The target was a bacterial lysozyme.

Target sequence: MIKTFLAALSLWNAPAAPCDGDCKVTPAGIALIKHFEGYSPYPYRDAAGHWTIGYGHLMQKGGAYDEPLVGEAAQKLLEQDVASHARQADRLVRVPLWPLQFDAVASWTFNLGPGALQNSTMLKRINAGAHAEVPVQMKRWNKAGGRVLPGLVRRREAEAGFYQKARP

Starting minibinder sequence: MKVKENPELFGLLEVNGDLYATVLVITPKQEFTLAVLVDEEDTLEEVIEKAKDVLTSQGYSSDFKAYIKDNQVVVEVKR

Modelled complex:
């Protein structure tokens, strides 16, 4: 018991290592996503008219829901969505990323979709190892309906901050 | 005015150890309650800004109008 606990503490104190394949979002990345997605136990429409529930979950079969999505069920759905988006981002990223760099990419992809990531200059810079250029490329994606939106600016800046704080 | 000083106004919820304030969102097509992650030391202005950030992340415009009505925080969205 004590030696196992001390070994776990040693891992927490070790320098973070980049992941290369099978990257996973950290608890800090989950908190970032929660902050910007908000939460609803009942279905509502996003601005594009998509039925949404929980922490930004896009519903596949309309907005009918008999029971509120609360507690552990809401958390599990978020974790499933994050894992799905993270797998898609991981498949597109071809270079090692520090955990906070991956968190930033995953949060960005959660908001904008894997198609946006696939077609972005941001991904090209990541895959070229040009990490210093990535924050500025992330922040370019701050519009909806052709207009720069202050909330998207703030979200992109938070994500870029995660990417910048990672050690090379 | 801080969240912890007026829990009924902010419709506080605790979900999995996280503290949420609830905001009534009014759009041209619907009304719904949105829960936003808050700290107990957040002010009314900070709660409103967090609600706007969530709504913007979901594609709503920055044309927001926020006020208190019937002891509830309300955010109206033009589109």
């Amino acid at each position: 018991m004590i030696k196992t606990f001390l070994a776990a503490l040693s891992l927490w104190n070790a320098p973070a290592a980049p992941c290369d394949g099978d990257c996973k979002v950290t608890p800090a990345g989950i908190a970032l996503i929660k902050h910007f997605e908000g939460y609803s136990p009942y279905p509502y429409r996003d601005a594009a008219g998509h039925w949404t529930i929980g922490y930004g979950h896009l519903m596949q079969k309309g907005g009918a829901y008999d029971e509120p999505l609360v507690g552990e069920a809401a958390q599990k759905l978020l974790e499933q969505d994050v894992a799905s988006h993270a797998r898609q981002a991981d498949r597109l990223v071809r270079v090692p990323l520090w955990p906070l760099q991956f968190d930033a990419v995953a949060s960005w992809t959660f908001n904008l979709g894997p198609g946006a990531l696939q077609n972005s200059t941001m991904l090209k810079r990541i895959n070229a190892g040009a990490h210093a250029e990535v924050p500025v490329q992330m922040k370019r994606w701050n519009k909806a309906g052709g207009r720069v939106l202050p909330g998207l600016v703030r979200r992109r800046e938070a994500e870029a901050g995660f990417y910048q704080k990672a050690r090379p | 005015m801080k969240v912890k000083e007026n829990p009924e106004l902010f419709g506080l919820l605790e979900v999995n150890g996280d503290l949420y304030a609830t905001v009534l969102v009014i759009t041209p097509k619907q009304e719904f309650t949105l829960a936003v992650l808050v700290d107990e030391e957040d002010t009314l202005e900070e709660v409103i800004e967090k609600a706007k950030d969530v709504l913007t992340s979901q594609g709503y415009s920055s044309d927001f109008k926020a006020y208190i009505k019937d002891n509830q925080v309300v955010v109206e969205v033009k589109r």

Every structure and outcome here came from computation, so any talk of binding describes a predicted interface that no experiment has checked.

## Mutant 1

We began by changing the binder's aspartate 53 to glycine, which was predicted to be harmful. Neither version could be placed reliably on the target, so contacts offered no explanation, although glycine may have unsettled the helix it sat in. The starting design remained our template, the best design so far.

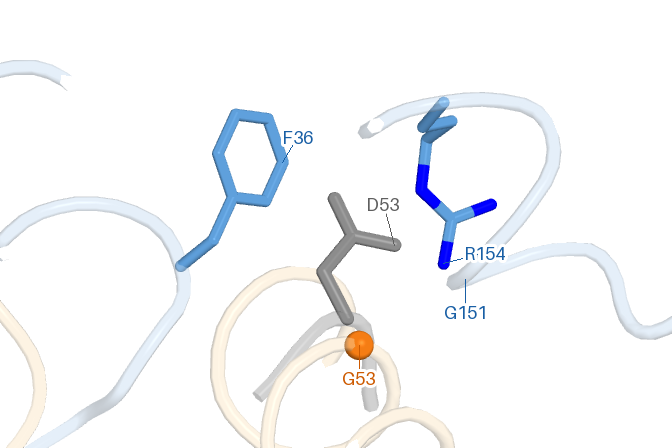
Aspartate 53 to glycine near the target's Phe36, Gly151 and Arg154, with the old side chain gray, the new one orange and target residues blue. Each close-up shows one of several predicted models, with close polar atoms joined by dashes; the text follows the consensus of the predictions, so the two can differ.

## Mutant 2

Next came two mutations in that helix, serine 57 to asparagine and glutamine 58 to arginine. The modelled interaction stayed about the same. There was still no trustworthy binding geometry, and the template stood.

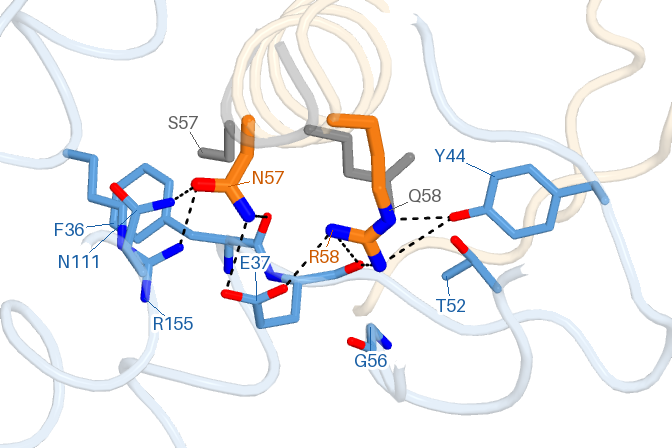
Serine 57 to asparagine and glutamine 58 to arginine, with the target's Glu37, Tyr44, Asn111 and Arg155.

## Mutant 3

Here serine 57 to asparagine and glutamine 58 to arginine were joined by threonine 56 to histidine and serine 61 to threonine. This set was expected to enhance affinity greatly, and it became the template.

A defined interface now appeared. The binder's His56 lay against the target's Leu149, Pro150 and Gly151, hydrogen bonding to the glycine's backbone, while Asn57 bonded to the target's Arg155. Arg58 formed a salt bridge with the target's Glu37, leaned on Tyr44 and made a backbone-to-backbone bond with Ala47. In the following loop, Thr61 touched the target's Ala144 and Leu149, and its backbone bonded to Arg147.

Since Asn57 and Arg58 had not sufficed, His56, Thr61 or both evidently supplied something that was missing.

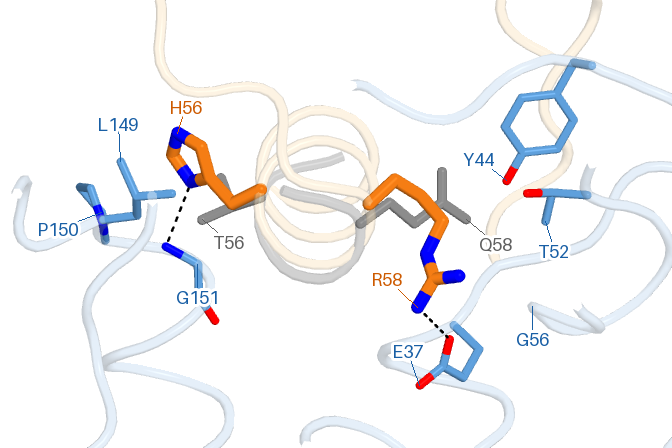
Glutamine 58 to arginine and threonine 56 to histidine, with the target's Glu37, Tyr44, Leu149, Pro150 and Gly151.

## Mutant 4

With alanine 35 to serine and histidine 56 to glutamate, the modelled interaction got weaker, and we kept the template. The binder's strand residue 35 held its packing and backbone bond with the target's Tyr39. Glu56 still bonded to the target's Gly151 but lost Pro150. A ring may cover that proline better, though neither mutation was tried alone.

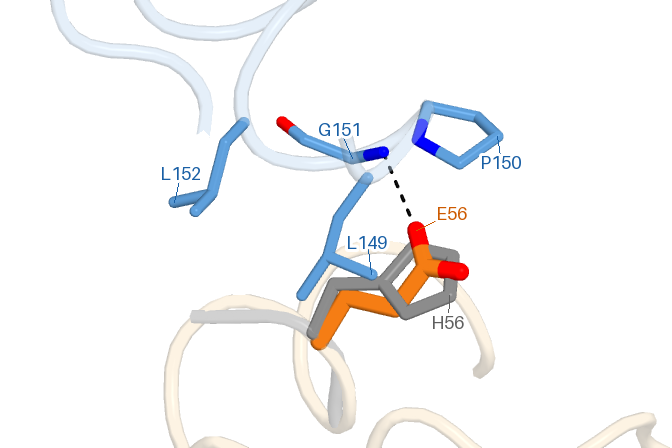
Histidine 56 to glutamate beside the target's Leu149, Pro150, Gly151 and Leu152.

## Mutant 5

Lysine 29 to serine, in a loop, and lysine 65 to glutamate, in a strand, were together predicted to be helpful. Both were carried forward. Neither position touched the target consistently before or after, so contacts did not explain the gain. Perhaps a more negative binder suited the target's many basic residues.

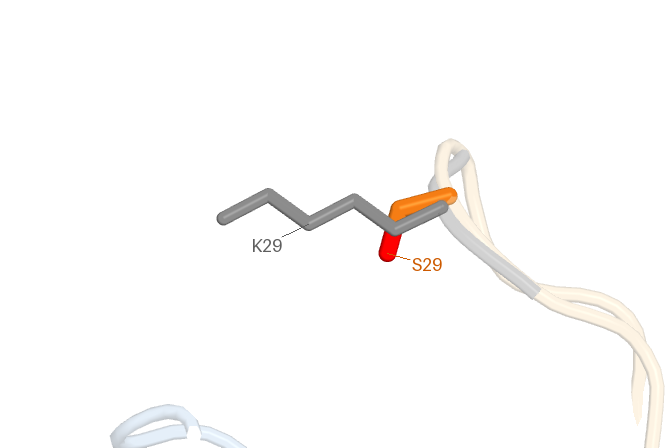
Lysine 29 to serine, with no target residue near enough to be drawn.

## Mutant 6

Changing leucine 24 to phenylalanine and arginine 79 to glutamate was predicted to be harmless but no improvement, leaving the template as it was. Neither site had lasting contact with the target. Extra negative charge was evidently no guarantee of a gain.

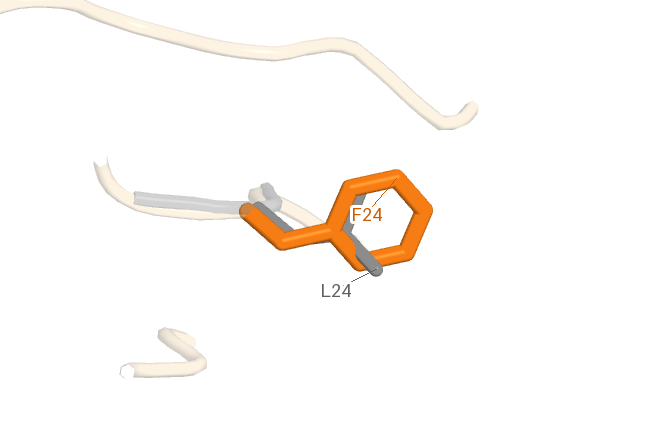
Leucine 24 to phenylalanine, with no target residue in drawing range.

## Mutant 7

This mutant combined asparagine 16 to lysine, glutamine 30 to tryptophan, asparagine 57 to leucine and threonine 61 to phenylalanine. It was expected to reduce affinity sharply and was set aside.

Lys16 gained a salt bridge with the target's Glu72 but gave up a bond to Gly71's backbone. Trp30 lost the bond to the backbone of the target's Arg45. Leu57, having no polar group, merely rested on the target's Glu37, where asparagine had bonded to Asn111 and Arg155. Phe61 traded the target's Leu149 for Gly145, and packing on the target's His35, Pro150 and Arg154 also slipped. The lost hydrogen bonds plausibly outweighed the new ion pair.

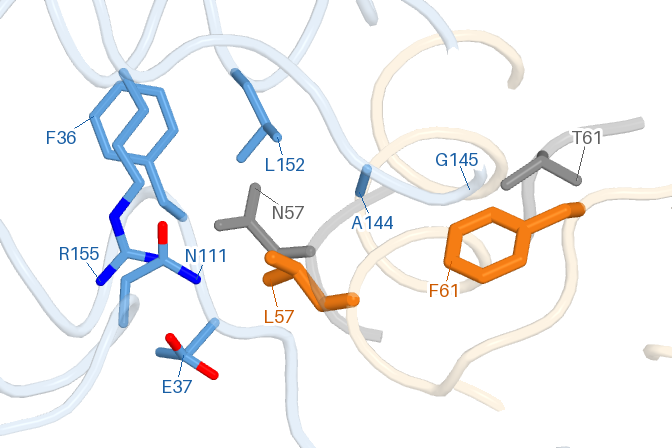
Threonine 61 to phenylalanine and asparagine 57 to leucine, with the target's Glu37, Asn111, Ala144 and Arg155.

## Mutant 8

Glutamine 30 to asparagine with asparagine 57 to arginine made the modelled interaction much weaker, so the template stayed. The shorter Asn30 only grazed the target's Arg45. Arg57 found a salt bridge with the target's Glu37, but lost both hydrogen bonds and brought positive charge close to Arg155. Poor reach and repulsion could both have contributed.

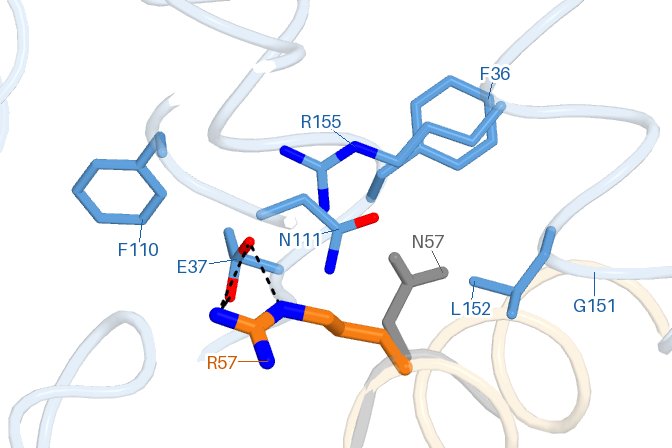
Asparagine 57 to arginine among the target's Phe36, Glu37, Asn111 and Arg155.

## Mutant 9

We then tried asparagine 16 to histidine, tyrosine 20 to isoleucine, tyrosine 60 to methionine and threonine 61 to isoleucine. The combination was predicted to be very harmful and was dropped.

His16 actually added contacts, reaching the target's Glu72 and Gln75, and Ile61 kept threonine's partners. The tyrosines were the likelier cause. Ile20 lost the packing on the target's Tyr39 and Tyr55, along with the hydrogen bond to Tyr55. Met60 only brushed the target's Arg45, Asp46 and Ala47, where tyrosine had both packed and bonded.

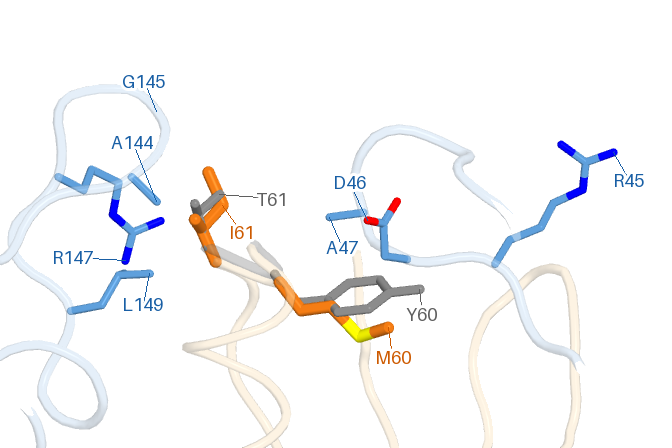
Threonine 61 to isoleucine and tyrosine 60 to methionine, with the target's Arg45, Asp46, Ala47, Ala144 and Leu149.

## Mutant 10

Valine 15 to proline, phenylalanine 32 to serine, lysine 50 to methionine and arginine 58 to leucine came next. A large drop in affinity was expected, and none was kept.

Pro15 settled on the target's Tyr39, but little Ser32 scarcely reached Tyr44, and Met50 left His35. Leu58 still packed on the target's Tyr44 and Asp46 but could not pair with Glu37. The binder's Tyr20 and Gln30 also lost hydrogen bonds, suggesting that the disturbance had spread.

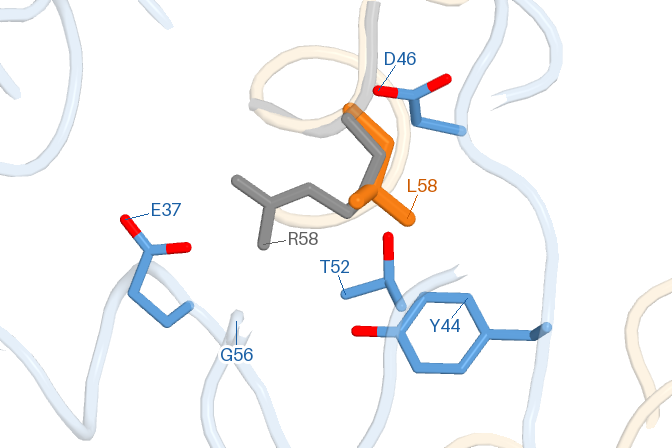
Arginine 58 to leucine near the target's Glu37, Tyr44 and Asp46.

## Mutant 11

Returning histidine 56 to threonine while changing asparagine 57 to glutamine left the modelled interaction far weaker, and the template unchanged. Gln57 kept its bonds to the target's Asn111 and Arg155 and added one to Gly151. Thr56, however, lost Pro150 and its own bond to Gly151, while the binder's Thr61 came away from the target's Ala144 and Leu149. Histidine may have helped seat this region, or the longer glutamine may have displaced it.

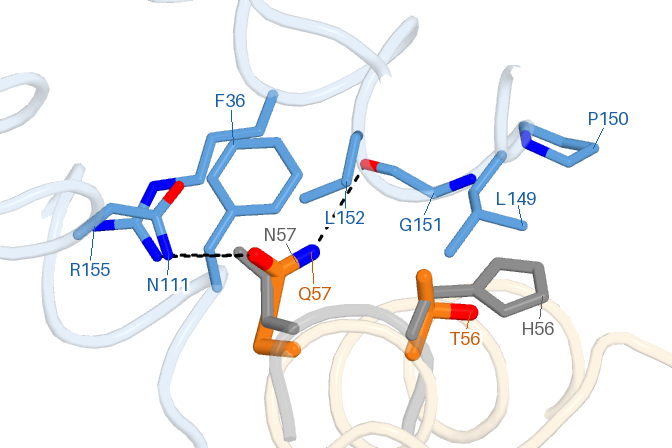
Asparagine 57 to glutamine and histidine 56 to threonine, with the target's Asn111, Pro150, Gly151 and Arg155.

## Mutant 12

Glutamate 49 to aspartate, aspartate 53 to glutamine, arginine 58 to isoleucine and tyrosine 60 to lysine were jointly predicted to be severely harmful. The mutant could no longer be placed reliably and was discarded. In the template, the binder's Glu49 and Asp53 both formed salt bridges with the target's Arg154. Shortening one and neutralizing the other, while removing Arg58 and Tyr60, probably took away too many anchors.

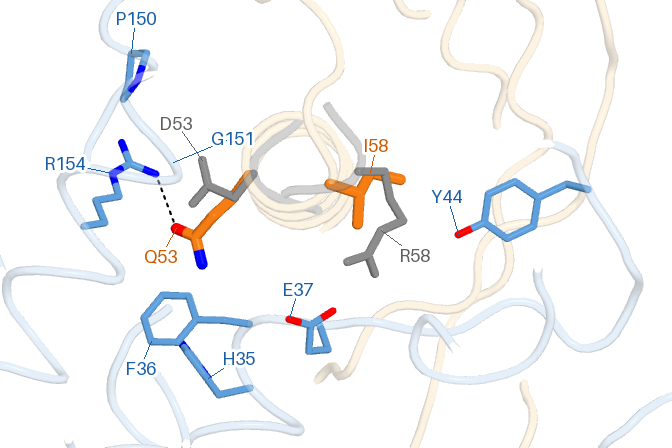
Arginine 58 to isoleucine and aspartate 53 to glutamine, with the target's Glu37, Tyr44, Gly151 and Arg154.

## Mutant 13

For asparagine 16 to glutamine, glutamine 30 to tyrosine, threonine 61 to alanine and aspartate 63 to methionine, the expected affinity fell steeply. We stayed with the template.

Tyr30 preserved both interactions with the target's Arg45. Gln16 touched more of the target but lost the bond to its Gly71. Ala61 held only the target's Leu149, losing Ala144 and Arg147, and Met63 gave up a faint contact with Arg147. Both loops may have loosened their grip.

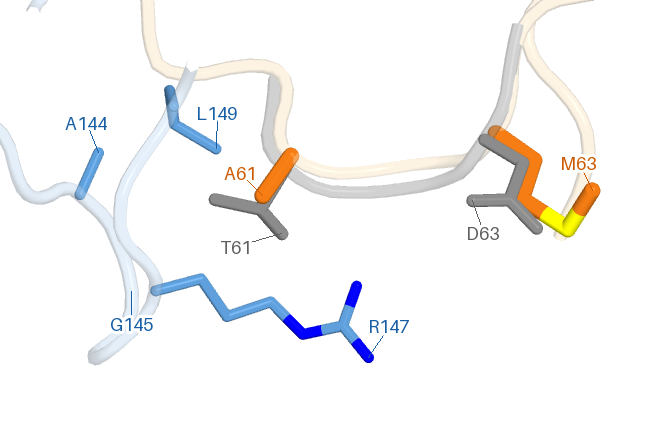
Threonine 61 to alanine and aspartate 63 to methionine, with the target's Ala144, Arg147 and Leu149.

## Mutant 14

A single strand mutation, aspartate 18 to threonine, was predicted to be harmful and was not retained. Neutral threonine lost the salt bridge with the target's Lys34, and the binder's nearby Asn16 lost its bond to the target's Gly71. The charge pair seemed to steady this edge of the interface.

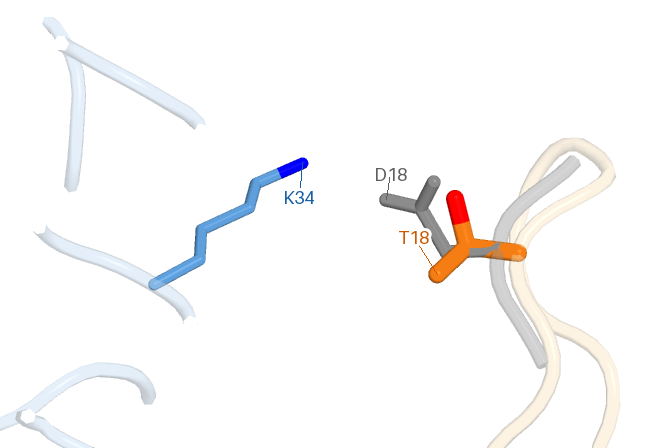
Aspartate 18 to threonine opposite the target's Lys34.

## Mutant 15

At the same position, aspartate 18 to glutamate was expected to enhance affinity, giving us a new template. Glu18 kept the salt bridge with the target's Lys34 and also packed against it. The extra methylene probably added that contact without sacrificing the charge.

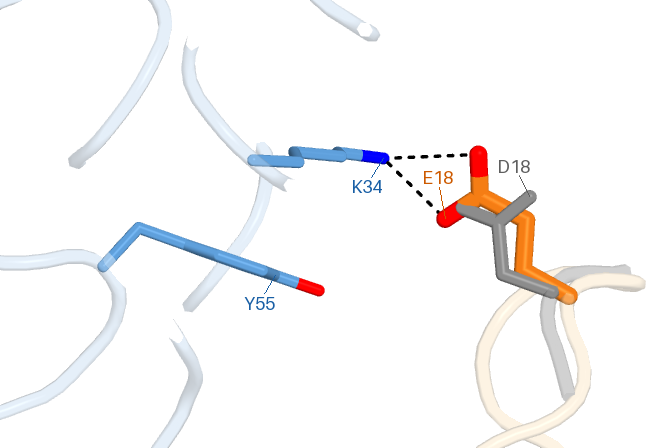
Aspartate 18 to glutamate with the target's Lys34 and Tyr55.

## Mutant 16

Glutamine 30 to glutamate, alanine 35 to asparagine, glutamate 49 to tyrosine and arginine 58 to glutamate weakened the modelled interaction drastically. No dependable binding geometry remained, and the template stood. Position 49 had lost the charge that paired with the target's Arg154. Reversing the charge at 58 would also have set an acid against the target's Glu37, a plausible cause that this mutant could not isolate.

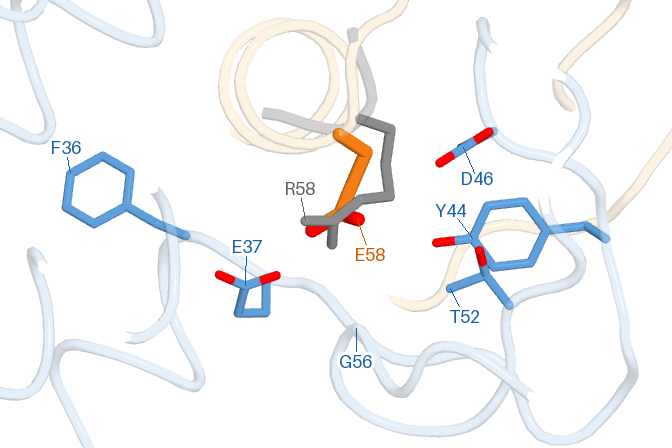
Arginine 58 to glutamate, laid onto the template's pose, with the target's Glu37, Tyr44 and Asp46.

## Mutant 17

The pairing of glutamine 30 to threonine and histidine 56 to glutamate was predicted to be strongly harmful, and was rejected. Thr30 lost the target's Arg45, Glu56 again missed Pro150, and the binder's Arg58 came off the target's Asp46. The drop exceeded that in mutant 4, which also carried Glu56, hinting that reach at position 30 mattered.

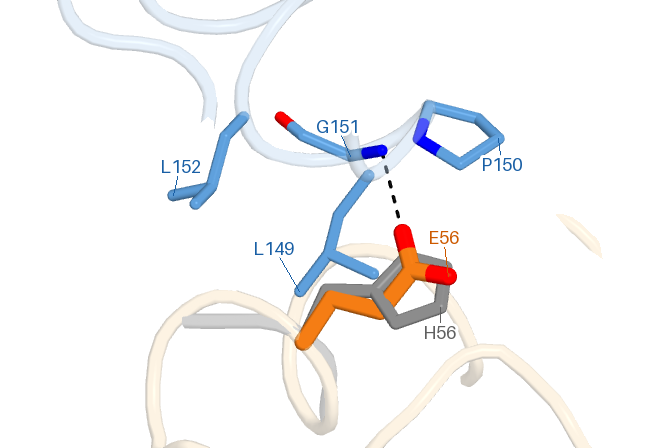
Histidine 56 to glutamate next to the target's Leu149, Pro150 and Gly151.

## What the predictions favored

The best design was mutant 15, with a confidently modelled interface and far stronger predicted binding than the start. It carried the new Glu18, Ser29, His56, Asn57, Arg58, Thr61 and Glu65.

Final sequence: MKVKENPELFGLLEVNGELYATVLVITPSQEFTLAVLVDEEDTLEEVIEKAKDVLHNRGYTSDFEAYIKDNQVVVEVKR

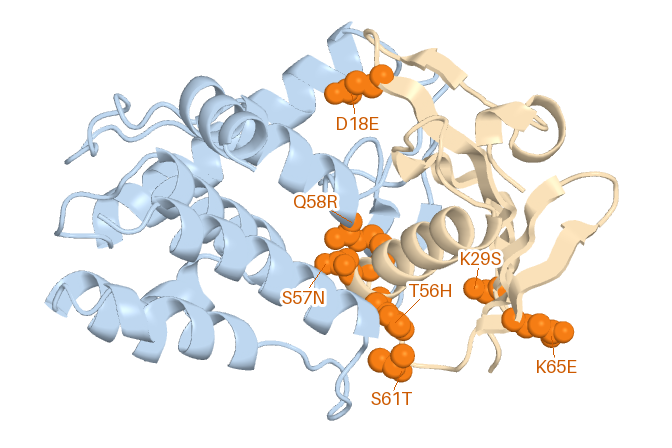
The final complex, with the target pale blue, the binder pale orange and side chains that differ from the start as orange spheres.

The predictions favored matched charges: an acid at binder position 18, preferably glutamate, for the target's Lys34, acids at 49 and 53 for its Arg154, and arginine at 58 for its Glu37. They favored rings at binder positions 20, 32, 56 and 60, facing the target's Tyr39 and Tyr55, Tyr44, Pro150, and Asp46 and Ala47, respectively.

Hydrogen bonds and close packing completed the interface. The binder's Asn57 suited the target's Asn111 and Arg155, Asn16 its Gly71, Gln30 its Arg45, and Thr61 its Ala144, Arg147 and Leu149.

The models argued against removing those charges or rings, shortening residue 30, or putting a hydrophobic or positive side chain at 57. Only the preference at 18 rested on single mutations, and the others were inferred from mutations made together.